# Recognizing an arginine-rich face of copper resistance protein C

An arginine side chain offers a partner both a charged tip and a hydrocarbon stem. On one face of copper resistance protein C from Dyella, several arginines lie among nonpolar side chains on strands and loops. A binder must accommodate both kinds of chemistry at close quarters, in competition with water.

Target sequence: MSLRHHFGTFLIAAACTVASLSASAHAILIDSTPKLNDTVSAGHVDMVFTYNSKIDQHRSRIVLVKEDKSETVLTIAANNTKPNELDTHADLTPGTYTIRWQALALDGHITRGDVPFTVTP

Starting minibinder, 76 residues: SEAERRAEIRRQIAITEAAIVILVGQLKFVEALQREAAEEGPPQAERDSEDFQDRVLDRAIMRLEDRLWSLLDQLQ

The two are predicted to dock like this:
Amino acid sequence: MSLRHHFGTFLIAAACTVASLSASAHAILIDSTPKLNDTVSAGHVDMVFTYNSKIDQHRSRIVLVKEDKSETVLTIAANNTKPNELDTHADLTPGTYTIRWQALALDGHITRGDVPFTVTP
Amino acid sequence: SEAERRAEIRRQIAITEAAIVILVGQLKFVEALQREAAEEGPPQAERDSEDFQDRVLDRAIMRLEDRLWSLLDQLQ
């Protein structure tokens, strides 16, 4: 086992590490409550959006879009124990809703997406 | 043309996103200086200047996020 094999192995590992770090620069939504196209009961609805990496909870945004296209910016609760999550809530009547989310990754990259869901009585 | 209008809006979106990345980097640099100041105890005037720069950068980032939201609405 030569020094050249160990040196080459370290360089390949370093390159993979750098590539992985670059690929994780953007926050990707990996889970949500409500889930995509979910049906939930009317009333108080707790919402959690889970990302693959840490996000800036202060500078991220969650917007509730109603059927009539009106928008309401939801308040995000600070969560120091789960820095990869956005926690919010709303009191909802039956209808069709979409969450428009915008996550600011800690390096400043913005990602965005939609989570449509339905509220029933 | 409508195609030219949408292309310009997308260009402005890309510019706005790039500006946010740059300002976040500057904000992180200022915050690193604030951490060093807390540990070493530099003059109060230097700490006050860094606090002001932090607030200016935060406000600028928030304005760019508002602009980004507005630009996205124009594409809908």

The binder presents two helices. On helix 1, E17 pairs with target R112, while I20, V21, V24 and K28 follow the target segment from L106 to I110. On helix 2, D58, D66 and D73 pair with target R59, R61 and R100, respectively, and E65, L68, W69 and L72 supply packing.

Each candidate is ranked against the reference, the best design up to that point. Structures and outcomes alike come from computation, not from an assay. All replacements are in the binder.

## K28G/D66E

Given K28G/D66E, the binder will likely bind the target far worse. In the reference, binder K28 lies against target L106 and hydrogen-bonds to its backbone, while binder D66 pairs with target R61. The candidate has no reliable predicted placement. Glycine removes the lysine's side chain and may loosen helix 1, but its effect cannot be separated from that of D66E.

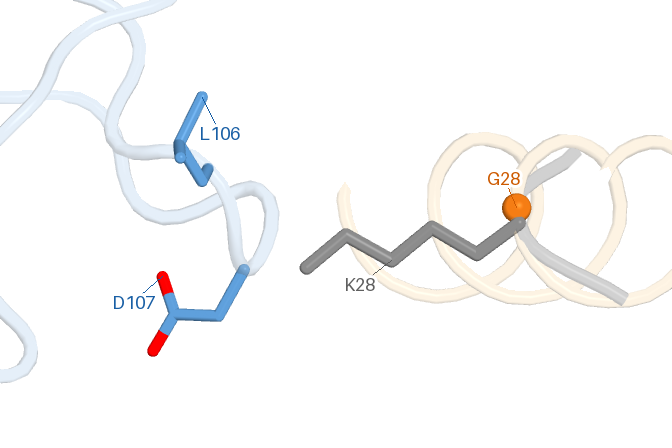
K28G is overlaid on the reference pose near target L106 and D107, with the old side chain gray, the new residue orange and target residues blue. Dashes in these pictures mark polar contacts in a single prediction; a bond that most other predictions lack is treated as absent in the text.

## E65L

The binder bearing E65L is predicted to engage the target far more tightly than the reference does. Both side chains rest against target R59 and I110, so leucine probably suits the arginine stem and the isoleucine better than a partly buried carboxylate. Binder M62 also reaches target R59, although binder I20 leaves target I110 and binder W69 loses its hydrogen bond to target E71. E65L is carried forward.

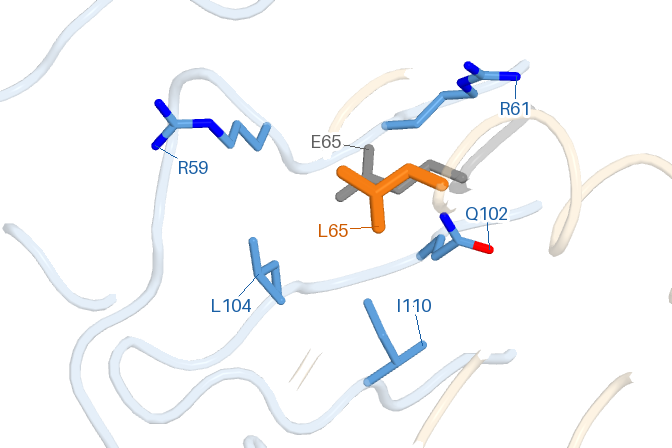
E65L is shown among target R59, R61, Q102, L104 and I110.

## V24E

Against the reference, V24E likely loses heavily on binding. The helix 1 valine sits against target G108. Glutamate keeps that contact and adds target L104, but brings its charge near target D56, while binder K28 approaches target R59. These like-charge encounters plausibly outweigh the added packing.

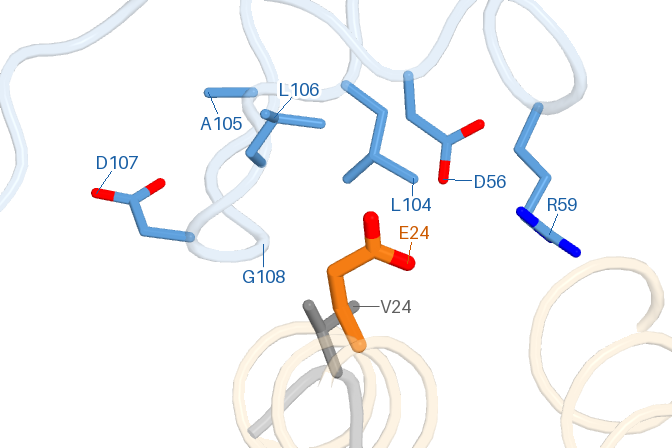
V24E is shown with target D56, R59 and L104 through G108.

## L27N/D58R

Between L27N/D58R and the reference, the predicted binding advantage goes to the reference. Binder position 27 only grazes target R59, before and after. At binder position 58, a salt bridge to that arginine becomes a meeting of positive charges. This seems the likelier cause, despite a new contact from binder I61 to target R59, but neither replacement is tested alone.

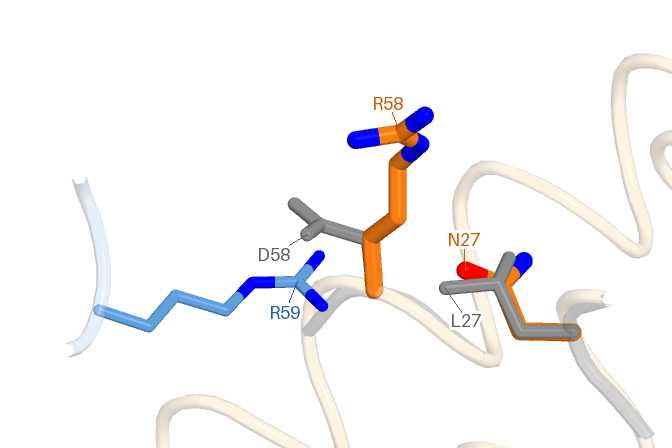
L27N/D58R is shown beside target R59, with the old binder overlaid on the new pose.

## V21S/D73Q

The model estimates that V21S/D73Q greatly diminishes binding. Binder V21 fits against target G108 and H109, whereas serine merely brushes target D107 and G108. Binder Q73 hydrogen-bonds to target E71 and R100, replacing a like-charge approach to the first and a salt bridge to the second. Lost packing, lost charge pairing or both may be responsible, even though binder I20 regains target I110.

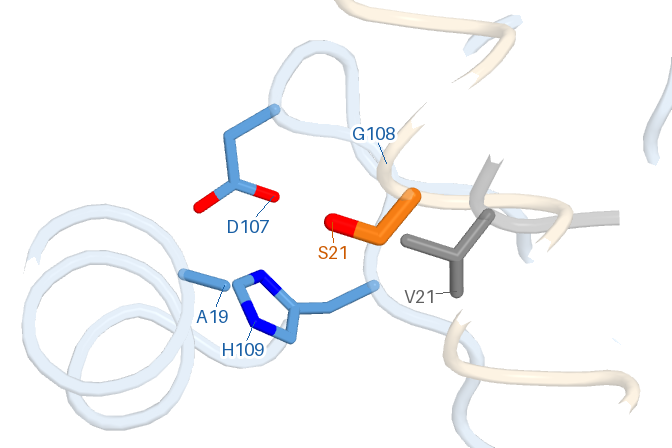
V21S is shown with target A19, D107, G108 and H109.

## D58Y

If the binder is given D58Y, it will likely bind far worse. Tyrosine cannot reproduce the aspartate's salt bridge with target R59, and its ring needs more room. Either could matter, but the candidate yields no dependable complex from which to read new contacts.

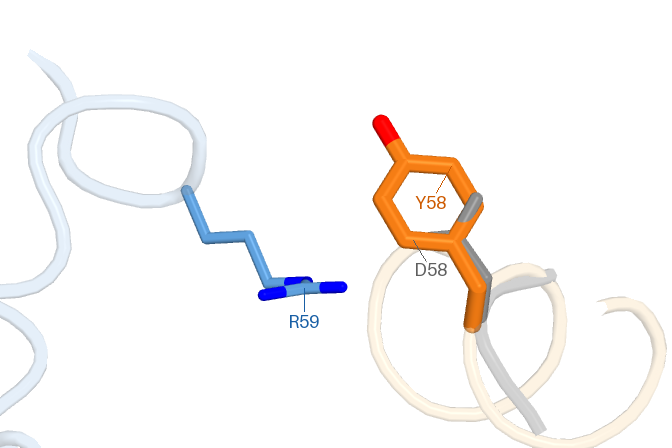
D58Y is shown beside target R59.

## L68Q

The binder bearing L68Q is expected to hold the target less tightly than the reference does. Glutamine still meets target I110 from helix 2, and binder E17 and I20 even gain contacts along target G108 to I110. A polar amide is presumably a poorer partner than leucine for the isoleucine, so a contact can persist while losing value.

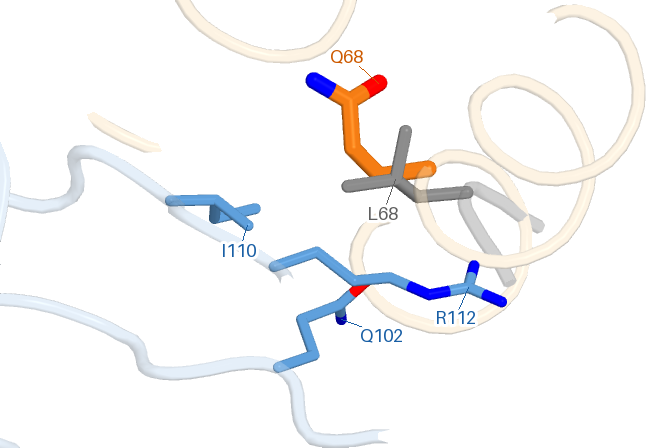
L68Q is shown with target Q102, I110 and R112.

## D66G/W69L

Against the reference, D66G/W69L likely loses on binding by a wide margin. Binder W69 spans target R61, V63, R100 and Q102, of which leucine reaches only R61 and Q102. Glycine at binder position 66 gives up the salt bridge to target R61. Reduced coverage of the strands is a plausible cause, though glycine may also destabilize helix 2.

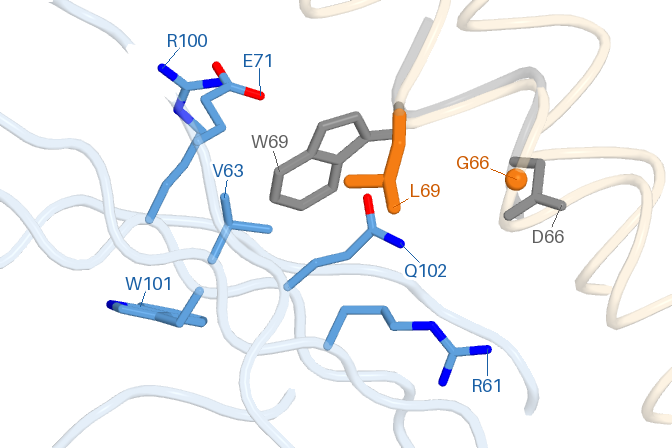
D66G/W69L is shown with target R61, V63, E71 and R100 through Q102.

## V21S/L65S

Comparing V21S/L65S with the reference, predicted binding strongly favors the reference. Small polar side chains replace binder V21, which meets target G108 and H109, and binder L65, which meets target R59 and I110. The candidate cannot be placed with confidence. Removing nonpolar surface from both helices may explain this, with each replacement's share unknown.

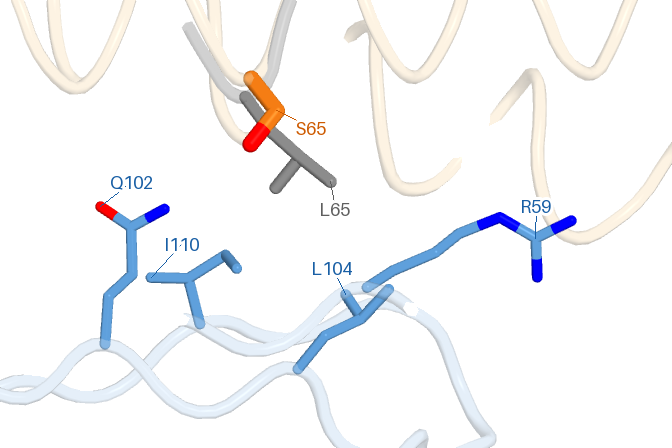
L65S is overlaid on the reference pose near target R59, Q102, L104 and I110.

## E17M/L27Y

By the model's estimate, E17M/L27Y sharply weakens binding. Methionine removes the charge that pairs binder E17 with target R112, and tyrosine adds bulk where binder L27 only skims target R59. No trustworthy arrangement emerges for the candidate, so its contacts cannot show which helix 1 change matters more.

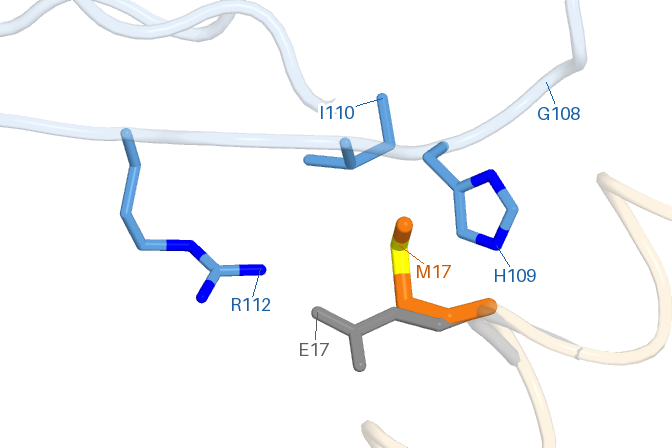
E17M is overlaid on the reference pose near target G108, H109, I110 and R112.

## L27R/K28F

Given L27R/K28F, the binder will likely bind much more weakly. Binder R27 puts a positive charge near target R59. Binder F28 leans on target L106 but cannot donate the lysine's hydrogen bond to its backbone. Repulsion and the missing bond may both contribute, apparently outweighing a new contact between binder V24 and target D107.

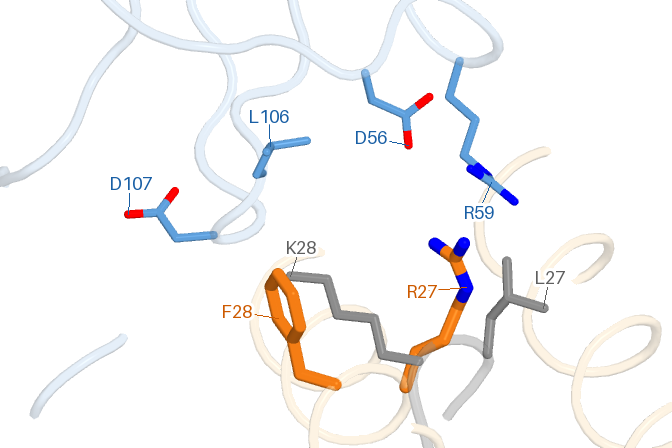
L27R/K28F is shown with target D56, R59, L106 and D107.

## D58E

The binder bearing D58E is predicted to engage the target less tightly than the reference does. Glutamate preserves the salt bridge with target R59 and adds packing against it, but the binder shifts position. Charge alone therefore seems insufficient here: one extra methylene may set the ion pair at a spacing that suits the remaining interface less well.

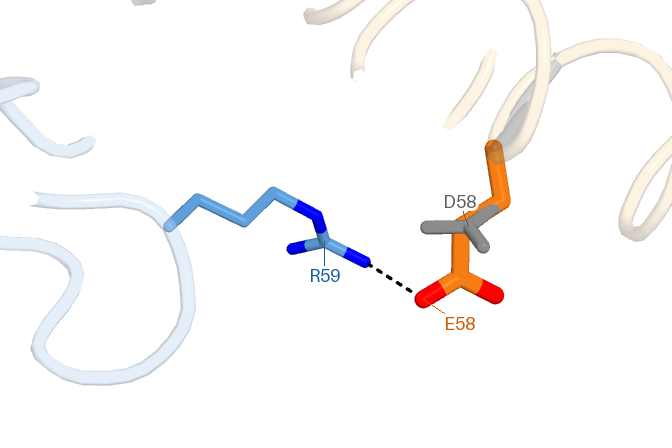
D58E is shown beside target R59, with the old binder overlaid on the new pose.

## D66Y

Against the reference, D66Y likely ties on binding. The salt bridge to target R61 gives way to tyrosine packing against the same residue. An aromatic ring can partner an arginine and may compensate, or the original pair may contribute little. The reference keeps D66.

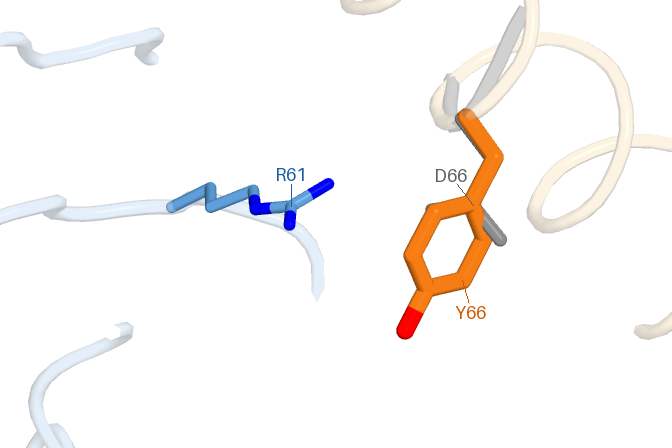
D66Y is shown beside target R61, with the old binder overlaid on the new pose.

## D58L

Between D58L and the reference, the reference has a large advantage in predicted binding. Leucine touches target R59 but cannot pair with its charge. Together with the tyrosine and glutamate candidates, this suggests a need for a short acid. The contacts do not explain why the charge reversal in L27N/D58R costs less.

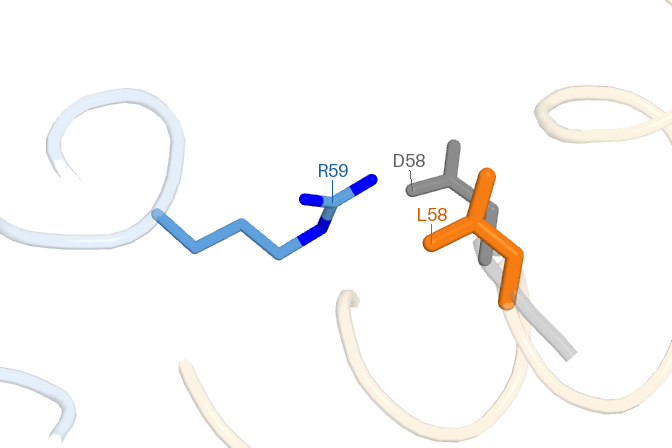
D58L is shown beside target R59.

## L72N

The model estimates that L72N boosts binding. Late in helix 2, leucine simply lies against target R112, whereas asparagine keeps that packing and adds a hydrogen bond. The backbone of binder L65 also gains a hydrogen bond to target Q102, and binder Q76 settles against target R100. The added polar contacts plausibly account for the gain, and L72N joins E65L in the reference.

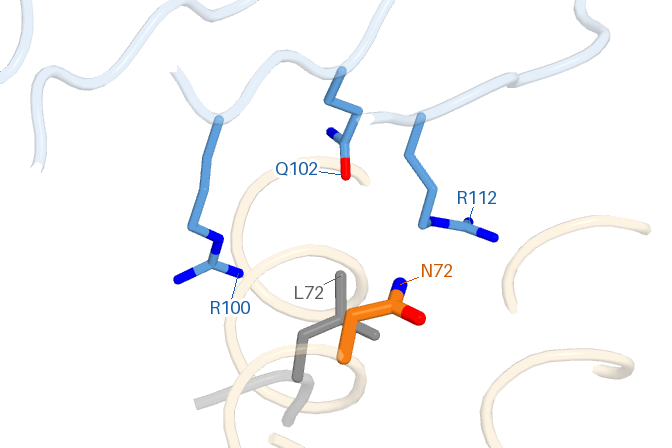
L72N is shown with target R100, Q102 and R112.

## V21L/P42A

If the binder is given V21L/P42A, it will likely bind the target better. Packing at binder position 21 moves from target H109 to G108. In the binder's loop, A42 meets target R4, where proline has no lasting contact. Binder I20 and V24 gain target I110 and L104, respectively, while binder L65 leaves target I110. The benefit may lie in this redistributed packing and cannot be assigned to either replacement. Both are carried forward.

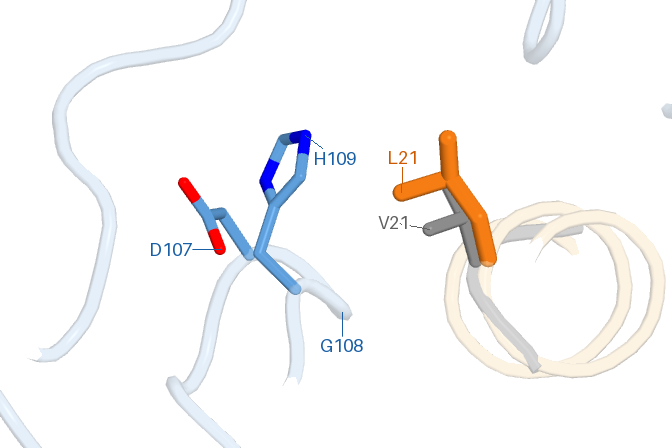
V21L is shown with target D107, G108 and H109, with the old binder overlaid on the new pose.

## D66V

The binder bearing D66V is expected to engage the target about as tightly as the reference does. Valine forfeits the salt bridge to target R61 and finds no stable partner, while binder L21 picks up target V18. As with D66Y, the tie suggests that this ion pair is dispensable. The reference is unchanged.

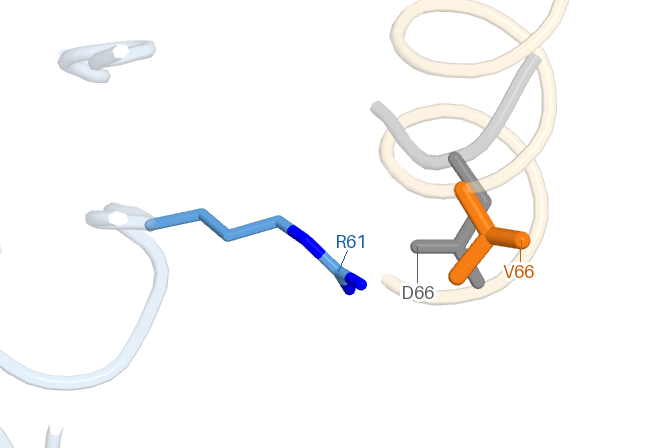
D66V is shown beside target R61.

## E17D/Q76R

Against the reference, E17D/Q76R likely comes out about even on binding. Binder D17 retains the salt bridge to target R112. At the binder's terminus, Q76 scarcely reaches target R100, whereas arginine lies against it, like charges close, and pairs with target D114. The binder shifts, and its W69 backbone hydrogen-bonds to target R100. Gains and repulsion may cancel, and neither replacement is kept.

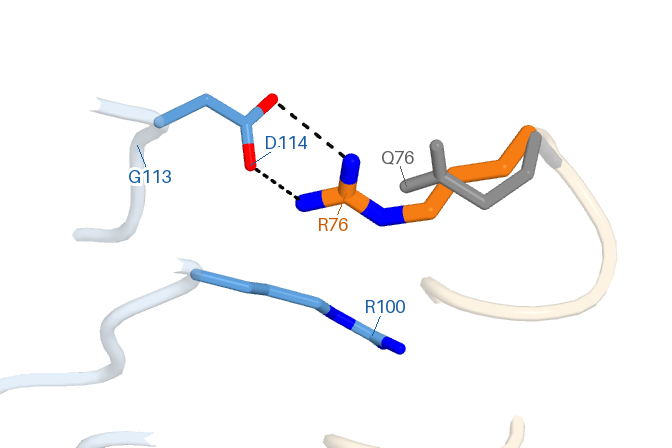
Q76R is shown with target R100, G113 and D114.

## The design bearing V21L/P42A/E65L/L72N

The best design of the series carries V21L/P42A/E65L/L72N. It ranks far above the start in predicted binding, and its interface is modelled with confidence.

Final sequence: SEAERRAEIRRQIAITEAAILILVGQLKFVEALQREAAEEGAPQAERDSEDFQDRVLDRAIMRLLDRLWSLNDQLQ

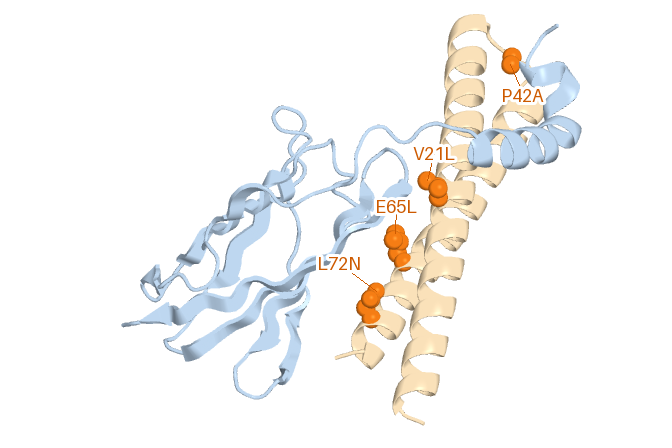
The whole final complex is shown with the target pale blue, the binder pale orange and the side chains of V21L/P42A/E65L/L72N as orange spheres.

## What this target wants from a binder

The predictions favor a different partner for each target arginine. Target R59 is best served by aspartate at binder position 58, with leucine at 65 alongside. Target R112 is suited by asparagine at binder position 72, with an acid retained at 17. Target R61 appears less demanding, since binder position 66 tolerates tyrosine or valine.

Around target L104 to I110, the predictions favor nonpolar binder side chains: valine at 24, leucine at 68 and probably leucine at 21. Paired replacements give more tentative support to the binder's broad W69 ring across the strands, its K28 hydrogen bond to the backbone of target L106, its D73 pairing with target R100 and its A42 contact with target R4.

The predictions disfavor polar side chains at the binder's nonpolar packing positions, new like charges near target D56 or R59, and even a modest lengthening of binder D58. Glycine within the binder's helices also looks risky, although it appears only alongside other replacements.